Reading antibody mutations against ClpS

ClpS is a bacterial adapter protein that delivers substrates to the ATP-dependent Clp protease. The site considered here combines a loop carrying polar and acidic residues with neighbouring helices that supply several hydrophobic side chains.

Target sequence: MTAQFEHEHENDLAVAPGRPQLQPPGRWQVLLLNDDYTPMDFVIEVLQHHFSMDIEQATQVMLHVHTRGKGVCGEYSREVAETKVAQVNDFARLNQHPLLCTMQAV

Starting antibody Fv: VH: QVQLVQSGAEVKKPGASVKVSCKASGYDFTKIMINWMRQAPGQGLEWMGWIKPRDADATYADKFQGRVTFTLDTSISTAYMELSRLRSDDTAVYYCARPEGFVAALYYWGQGTLVTVSS VL: DVVMTQSPLSLPVTLGQPASISCRSSQSVVSPIGLNTLHWYLQKPGQSPQLLIYLASYRASGVPDRFSGSGSGTDFTLKISRVEAEDVGVYYCMQSQQLPFTFGQGTKLEIK

A model of the two together, with the target as the first chain:
């Protein structure tokens, strides 16, 4: 059985027997929040450019944010999520839109 | 609850002016444009223009340019439409409305204000 | 200005039967990213207009699923699968692609 994670350590270091002691780093969702001022075309541009969505996916996420108040754009490690949030918020402010990007732990 | 509440009906003579108010509640008034429409009796809807509360930037439909002025009082979350040099064909119900969310479709409407212009 | 033309202008319908309203624009109302910026409103007797359908085909919150919209470019249709008494009123299409925003002339739906 070559794929068993629990009894094998990533190195030959000593491992506490009986249960896993290490967990993968937590995952973080990056979200967009709805507002009444940012135009739909800009939101779709953000989703395509910063989250690599095609037009169909970007439209569906934009409409989800519009109807539900918020929507998940992707899931990343904490550091990548922080970078995505900063990039999107900076891009929105550069274009004079109040669009808010945030993140939450999974 | 988002609400837009307009001032009451007005009767005016030709040549006068009217100022209709639209008081907003239930949201941040400074973040969302207010649109103005009118509807003559038995007729369809006509867009008059909008005003953006953030910078008081107003856009008017060409038909009304020079006769209509949109203003705001952000301290009481109220938009105003003033129409000058009234004619009998300005008799209409006047509506304020705002969009909801990214899509900019007019979701919230005031109850309307009847302005009657007659000699 | 973009001219919005509705047909029919008067639509008597038997209760429980389907209804269909056409809206045609004088030029495309498609946004640069391909969305149809065409919306449908119902004005019930004595009331303000209320949003039914946005972006040609999406129902507004609280709108019954018997209402549906379709079409693209310049040719749009609103359908009511089974007309109810509360559906009486004047239906308007509106384009928001170009200023000034423009409405169709309205379709008055009545129960016959």
């Amino acid at each position: 059985m070559t794929a068993q994670f629990e009894h094998e350590h990533e190195n030959d270091l000593a491992v506490a027997p009986g249960r896993p002691q290490l967990q993968p780093p937590g995952r973080w969702q990056v979200l967009l929040l709805n507002d009444d001022y940012t135009p739909m075309d800009f939101v779709i541009e953000v989703l395509q450019h910063h989250f690599s969505m095609d037009i169909e996916q970007a439209t569906q996420v934009m409409l989800h944010v519009h109807t539900r108040g918020k929507g998940v754009c992707g899931e990343y490690s904490r550091e990548v999520a922080e970078t995505k949030v900063a990039q999107v918020n900076d891009f929105a402010r550069l274009n004079q839109h109040p669009l808010l990007c945030t993140m939450q732990a999974v | 609850q988002v609400q837009l509440v307009q001032s009451g009906a007005e009767v005016k003579k030709p040549g006068a002016s009217v100022k209709v108010s639209c008081k907003a509640s239930g949201y941040d008034f400074t973040k969302i444009m207010i649109n103005w429409m009118r509807q003559a009796p038995g007729q369809g809807l006509e867009w008059m223009g909008w005003i953006k509360p953030r910078d008081a930037d107003a856009t008017y439909a060409d038909k009304f340019q020079g006769r209509v002025t949109f203003t705001l009082d952000t301290s009481i979350s109220t938009a105003y439409m003033e129409l000058s040099r009234l004619r009998s064909d300005d008799t209409a119900v006047y509506y304020c409305a705002r969009p909801e969310g990214f899509v900019a479709a007019l979701y919230y409407w005031g109850q309307g204000t009847l302005v009657t212009v007659s000699s | 200005d973009v001219v919005m033309t509705q047909s029919p202008l008067s639509l008597p319908v038997t209760l429980g039967q389907p209804a269909s309203i056409s809206c045609r624009s004088s030029q495309s109302v498609v946004s640069p990213i391909g969305l149809n910026t065409l919306h449908w409103y119902l004005q019930k007797p004595g009331q303000s207009p209320q949003l039914l359908i946005y972006l040609a085909s999406y129902r507004a919150s609280g709108v019954p699923d018997r209402f549906s919209g379709s079409g693209s470019g310049t040719d749009f249709t609103l359908k009511i699968s089974r007309v109810e008494a509360e559906d009486v009123g004047v239906y308007y299409c509106m384009q928001s692609q170009q200023l000034p925003f423009t409405f169709g002339q309205g379709t008055k739906l009545e129960i016959k």

Every structure and binding outcome here is computed rather than measured. Numbering runs sequentially along each chain. Antibody residues are marked VH or VL, and unmarked residues belong to ClpS. Each candidate is made from, and compared with, the best design so far.

Q: VH Phe102, in CDR-H3, nestles among target residues including Met40, Val43, Met62, Val65 and Leu99. What is the verdict on VH phenylalanine 102 to tyrosine?

A: Predicted to be detrimental. No reliable pose emerges, but the added hydroxyl probably suits this largely hydrophobic pocket poorly.

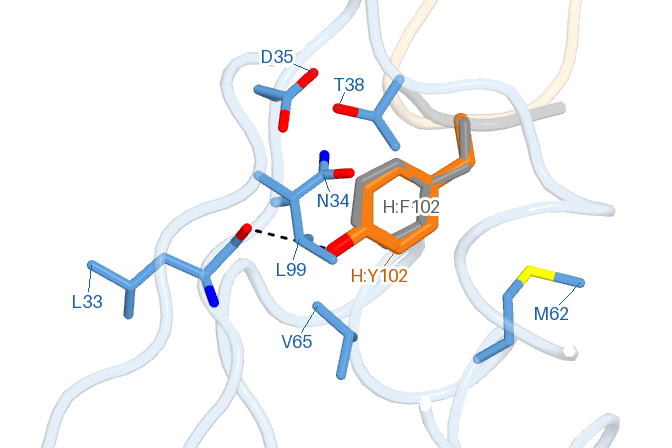
VH phenylalanine 102 to tyrosine near Met62, Val65 and Leu99, with the old side chain gray, the new one orange and target residues blue. These views use one predicted model apiece and draw its polar contacts as dashes; the text counts only contacts that most of the models share.

Q: VH Gly101, in CDR-H3, makes a backbone hydrogen bond to Asp36. Does VH glycine 101 to asparagine give a stronger binder, a weaker binder or no change?

A: A weaker binder, by prediction. The pose is uncertain; a side chain may crowd the site or restrict a backbone shape that glycine allows.

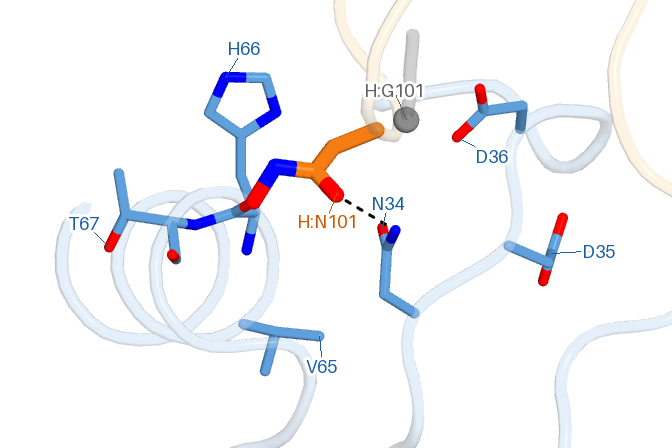
VH glycine 101 to asparagine, with Asp36, Val65 and His66.

Q: VL Leu35, in CDR-L1, rests against Met40 and Thr59. Does VL leucine 35 to tryptophan weaken the interaction?

A: Yes, the modelled interaction weakens. No dependable pose is found, and the indole may simply be too large to fit against these helical residues.

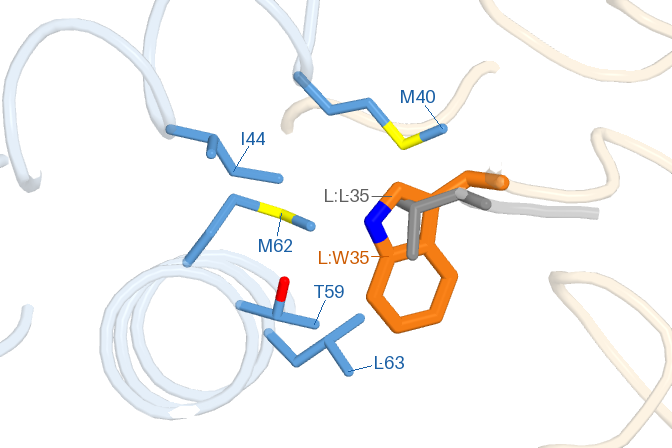
VL leucine 35 to tryptophan, with Met40, Ile44 and Thr59.

Q: VH phenylalanine 102 to lysine replaces the ring lying among Met40, Met62 and Val65. How would you summarise the consequence?

A: Greatly reduced predicted binding. The antibody cannot be placed with confidence, plausibly because burying a charge among hydrophobic side chains is costly.

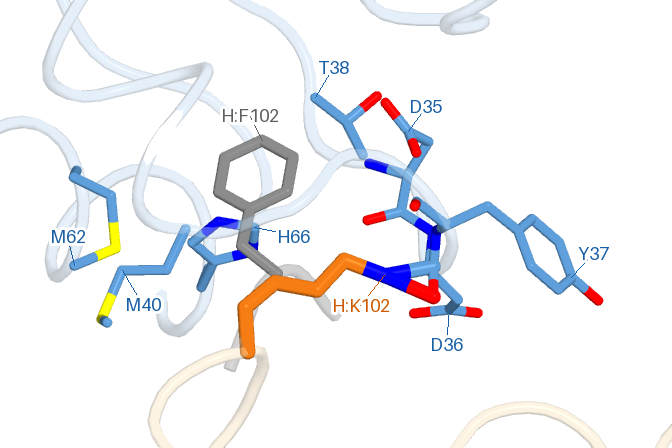
VH phenylalanine 102 to lysine, with Asp35, Met40 and Met62.

Q: VH Ile32, in CDR-H1, leans on Asp36. What happens to affinity on changing VH isoleucine 32 to serine?

A: Predicted affinity rises, and the mutation is carried forward. Serine still touches Asp36 and now hydrogen-bonds to it, while both VH Ser32 and VH Thr30 gain backbone hydrogen bonds to Tyr37. A small hydroxyl group likely suits this acidic loop better than a branched hydrocarbon.

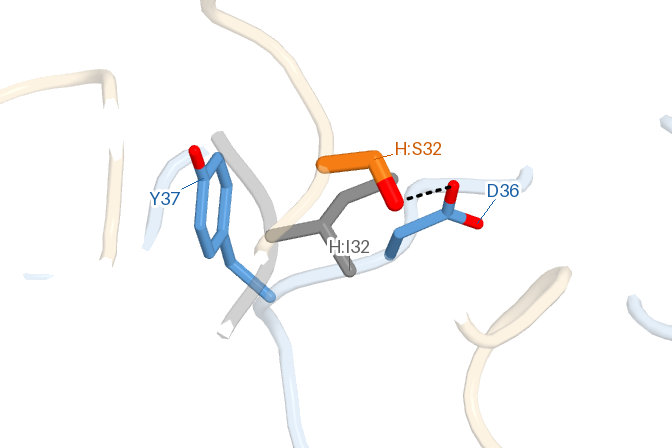
VH isoleucine 32 to serine, with Asp36 and Tyr37.

Q: Is binding gained or reduced with VH glycine 101 to leucine, at the position whose backbone bonds to Asp36?

A: Reduced, in the prediction. Leucine keeps that bond and touches His66, and other VH residues gain contacts with Asn34 and Asp36. However, VH Glu100 loses its backbone hydrogen bond to His66, and VH Phe102 loses those to Asn34 and Met40. Making room for leucine seems to shift CDR-H3.

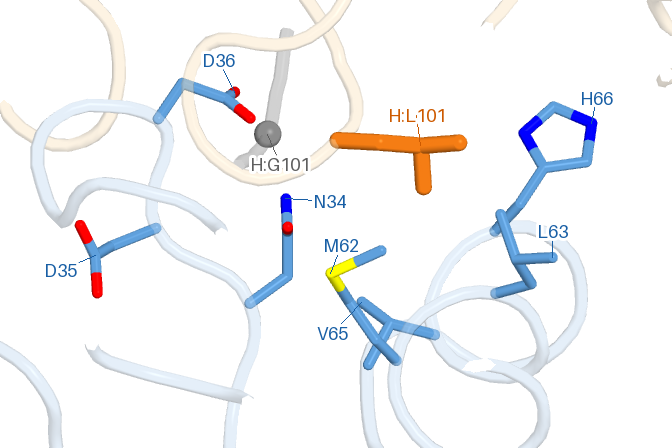
VH glycine 101 to leucine, with Asn34, Asp36 and His66.

Q: VH Glu100, in CDR-H3, meets His66 through a backbone hydrogen bond. What is the verdict on VH glutamate 100 to valine?

A: Predicted to be about neutral, so it is not kept. Valine only grazes Asp36 and His66, suggesting that the glutamate and its bond contribute little.

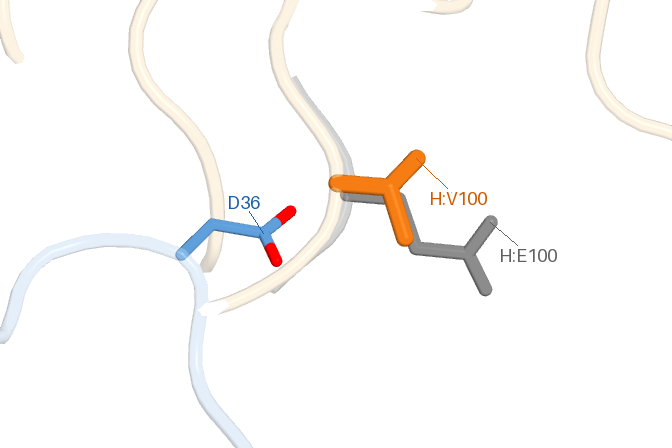
VH glutamate 100 to valine, with Asp36.

Q: With VH Ser32 now present, VH Gly101 still bonds to Asp36. Where does VH glycine 101 to asparagine belong this time: stronger binder, weaker binder or no change?

A: A much weaker predicted binder, with no trustworthy pose. The serine apparently does nothing to make room for a side chain here.

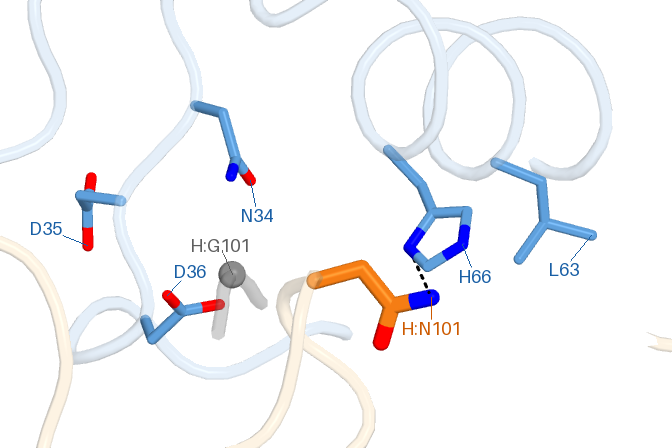
VH glycine 101 to asparagine, with Asp36, Leu63 and His66.

Q: Does VH glycine 101 to histidine, at that same backbone contact with Asp36, weaken the interaction?

A: Yes, the computed interaction weakens sharply, and the pose is unresolved. Amide, aliphatic and aromatic replacements all fare worse, which points to limited space or backbone geometry more than to polarity.

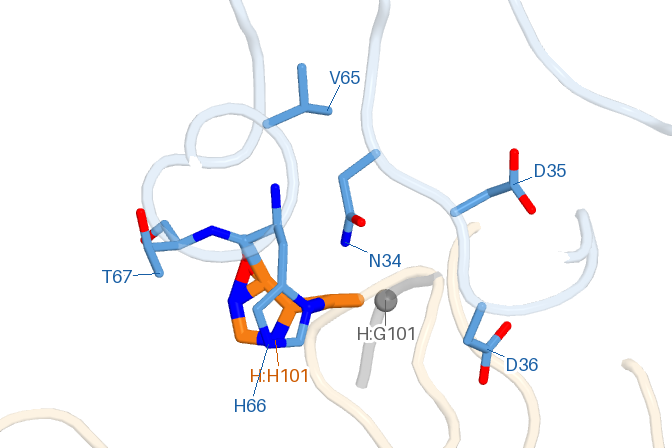
VH glycine 101 to histidine, with Asp36, His66 and Thr67.

Q: VL Ile33, in CDR-L1, lies against Asp41 and Ile44 on a target helix. How would you summarise the effect of VL isoleucine 33 to serine?

A: Greatly enhanced predicted binding, making this the best design so far. Serine retains contact with Ile44 and hydrogen-bonds to Asp41 through both backbone and side chain. The carboxylate probably benefits from trading a greasy neighbour for a polar partner.

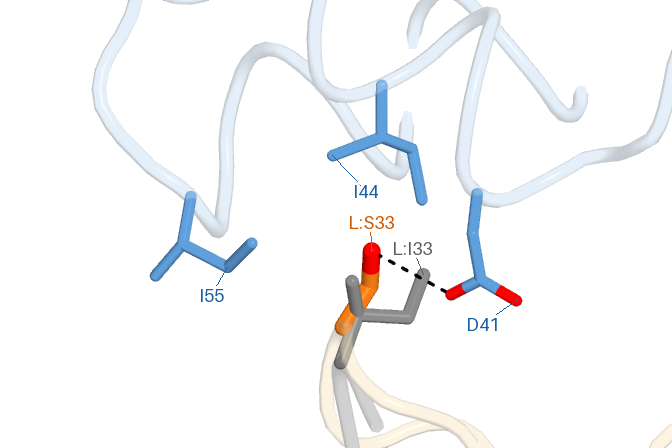
VL isoleucine 33 to serine, with Asp41, Ile44 and Ile55.

Q: VH Phe102 fills its pocket and now makes backbone hydrogen bonds with Asn34, Asp35, Met40 and His66. What happens to affinity with VH phenylalanine 102 to glycine?

A: Predicted affinity falls steeply. Glycine only brushes Met40 and nearby loop residues, although VL Ser33 gains packing against Asp41. An empty pocket is the likely cost.

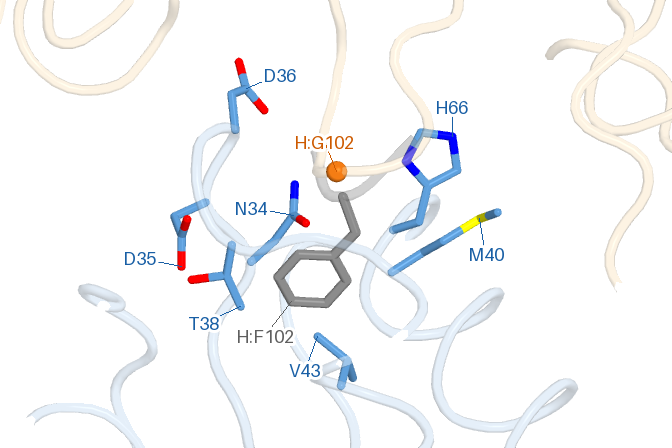
VH phenylalanine 102 to glycine, with Thr38, Met40 and Val43.

Q: VH Lys52, in CDR-H2, lies against Tyr37. Is binding gained or reduced with VH lysine 52 to phenylalanine?

A: Markedly reduced, by prediction. Phenylalanine also touches Tyr37, so the contacts do not explain the loss.

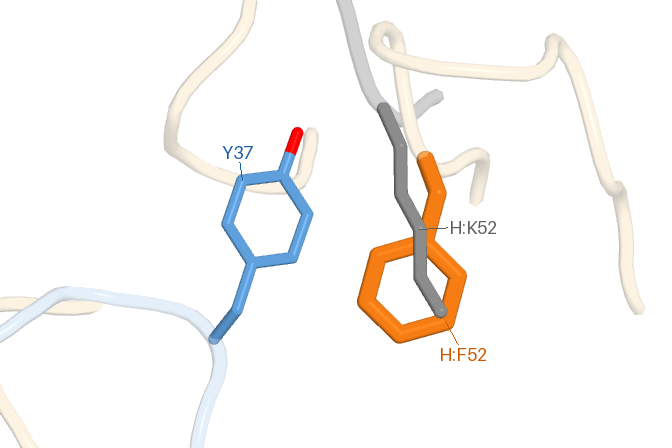
VH lysine 52 to phenylalanine, with Tyr37.

Q: VL Leu55, in CDR-L2, sits against Met40. What is the verdict on VL leucine 55 to glutamate?

A: Predicted to be strongly detrimental. There is no reliable pose to inspect, but a carboxylate is probably a poor substitute for a nonpolar contact with methionine.

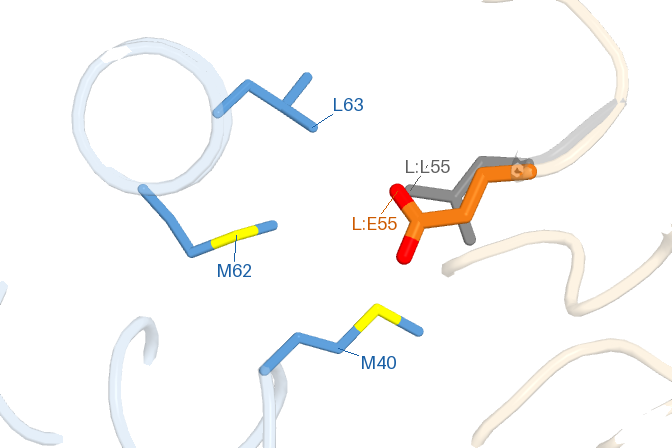
VL leucine 55 to glutamate, laid onto the earlier design's pose, with Met40, Met62 and Leu63.

Q: VH Pro99, in CDR-H3, scarcely reaches Asp36. Does VH proline 99 to arginine give a stronger binder, a weaker binder or no change?

A: A stronger predicted binder, and the mutation joins the two serines. Arginine hydrogen-bonds to the backbone of Asp36, Tyr37 and Thr38 and rests on Tyr37. VH Phe102 gains packing against His66 but loses its backbone bond with Asp35, and VH Ser32 loses its bond to Asp36. A long side chain with several hydrogen-bond donors seems to more than repay those losses.

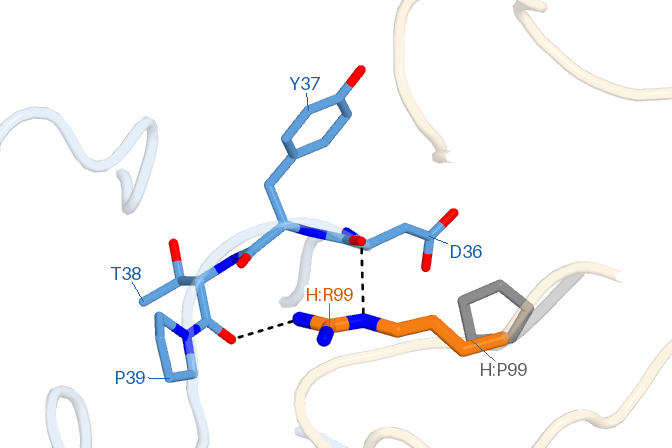
VH proline 99 to arginine, with Asp36, Tyr37 and Thr38.

Q: VH Arg98, in CDR-H3, forms a salt bridge with Asp36. Does VH arginine 98 to glycine weaken the interaction?

A: Yes, the modelled interaction weakens greatly. Glycine makes no lasting target contact, and VH Arg99 loses its hold on Tyr37. The salt bridge may both attract the target and steady the neighbouring arginine.

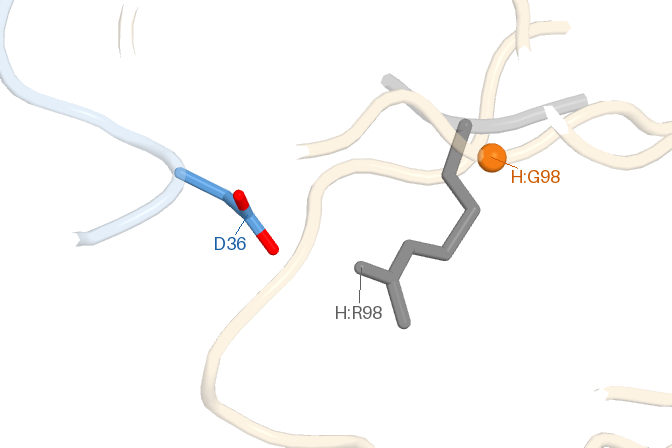
VH arginine 98 to glycine, with Asp36.

Q: VH Val103, in CDR-H3, touches His66. How would you summarise the effect of VH valine 103 to isoleucine?

A: Essentially unaltered predicted binding, so valine stays. Isoleucine reaches Met40 and Met62 as well as His66, but VH Arg99 loses its hydrogen bond and packing with Tyr37. These changes may cancel out.

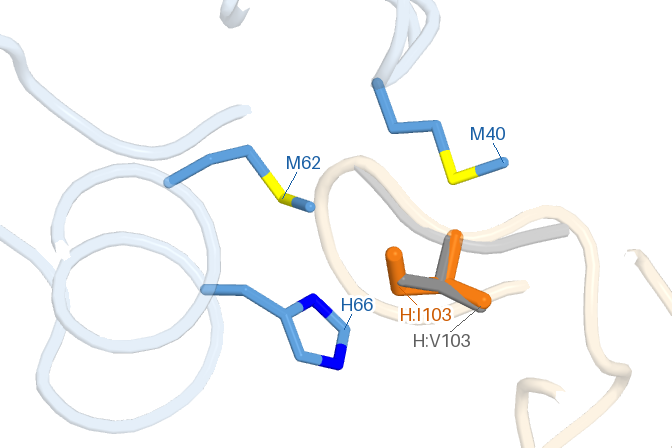
VH valine 103 to isoleucine, with Met40, Met62 and His66.

The best design overall combines VH isoleucine 32 to serine, VL isoleucine 33 to serine and VH proline 99 to arginine. It is predicted to bind far better than the start, with a confidently modelled interface.

Final sequence: VH: QVQLVQSGAEVKKPGASVKVSCKASGYDFTKSMINWMRQAPGQGLEWMGWIKPRDADATYADKFQGRVTFTLDTSISTAYMELSRLRSDDTAVYYCARREGFVAALYYWGQGTLVTVSS VL: DVVMTQSPLSLPVTLGQPASISCRSSQSVVSPSGLNTLHWYLQKPGQSPQLLIYLASYRASGVPDRFSGSGSGTDFTLKISRVEAEDVGVYYCMQSQQLPFTFGQGTKLEIK

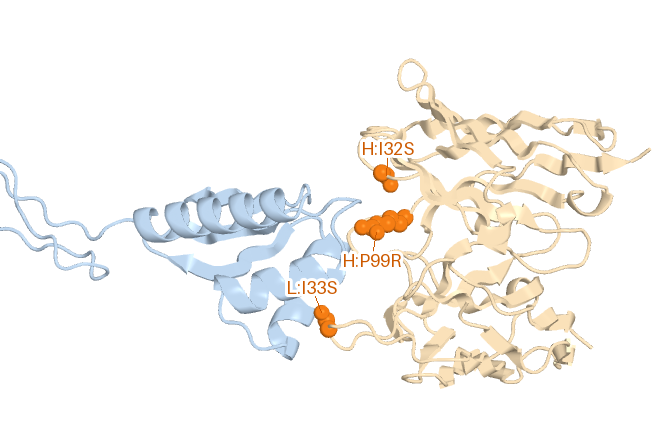
The whole final complex, with ClpS pale blue, the antibody pale orange and the side chains that differ from the start as orange spheres.

Against ClpS, the predictions favor phenylalanine at VH 102 to fill the hydrophobic pocket, with glycine beside it at VH 101. Around Met40, they favor moderately sized nonpolar side chains, as in VL Leu35 and VL Leu55.

The polar parts of the site call for polar partners. The predictions favor VH Arg98 for its salt bridge to Asp36, VH Arg99 for the target loop's backbone, and VL Ser33 for Asp41, which also bonds to VL Ser31. Serine is preferred to isoleucine at VH 32, although its bond to Asp36 does not persist in the final design. VH 100 tolerates valine and VH 103 isoleucine, without clear gain.

The changes to avoid, on these predictions, are tyrosine, lysine or glycine in the pocket, added bulk at VH 101 or VL 35, an acid at VL 55, phenylalanine in place of VH Lys52, and loss of the salt bridge from VH Arg98.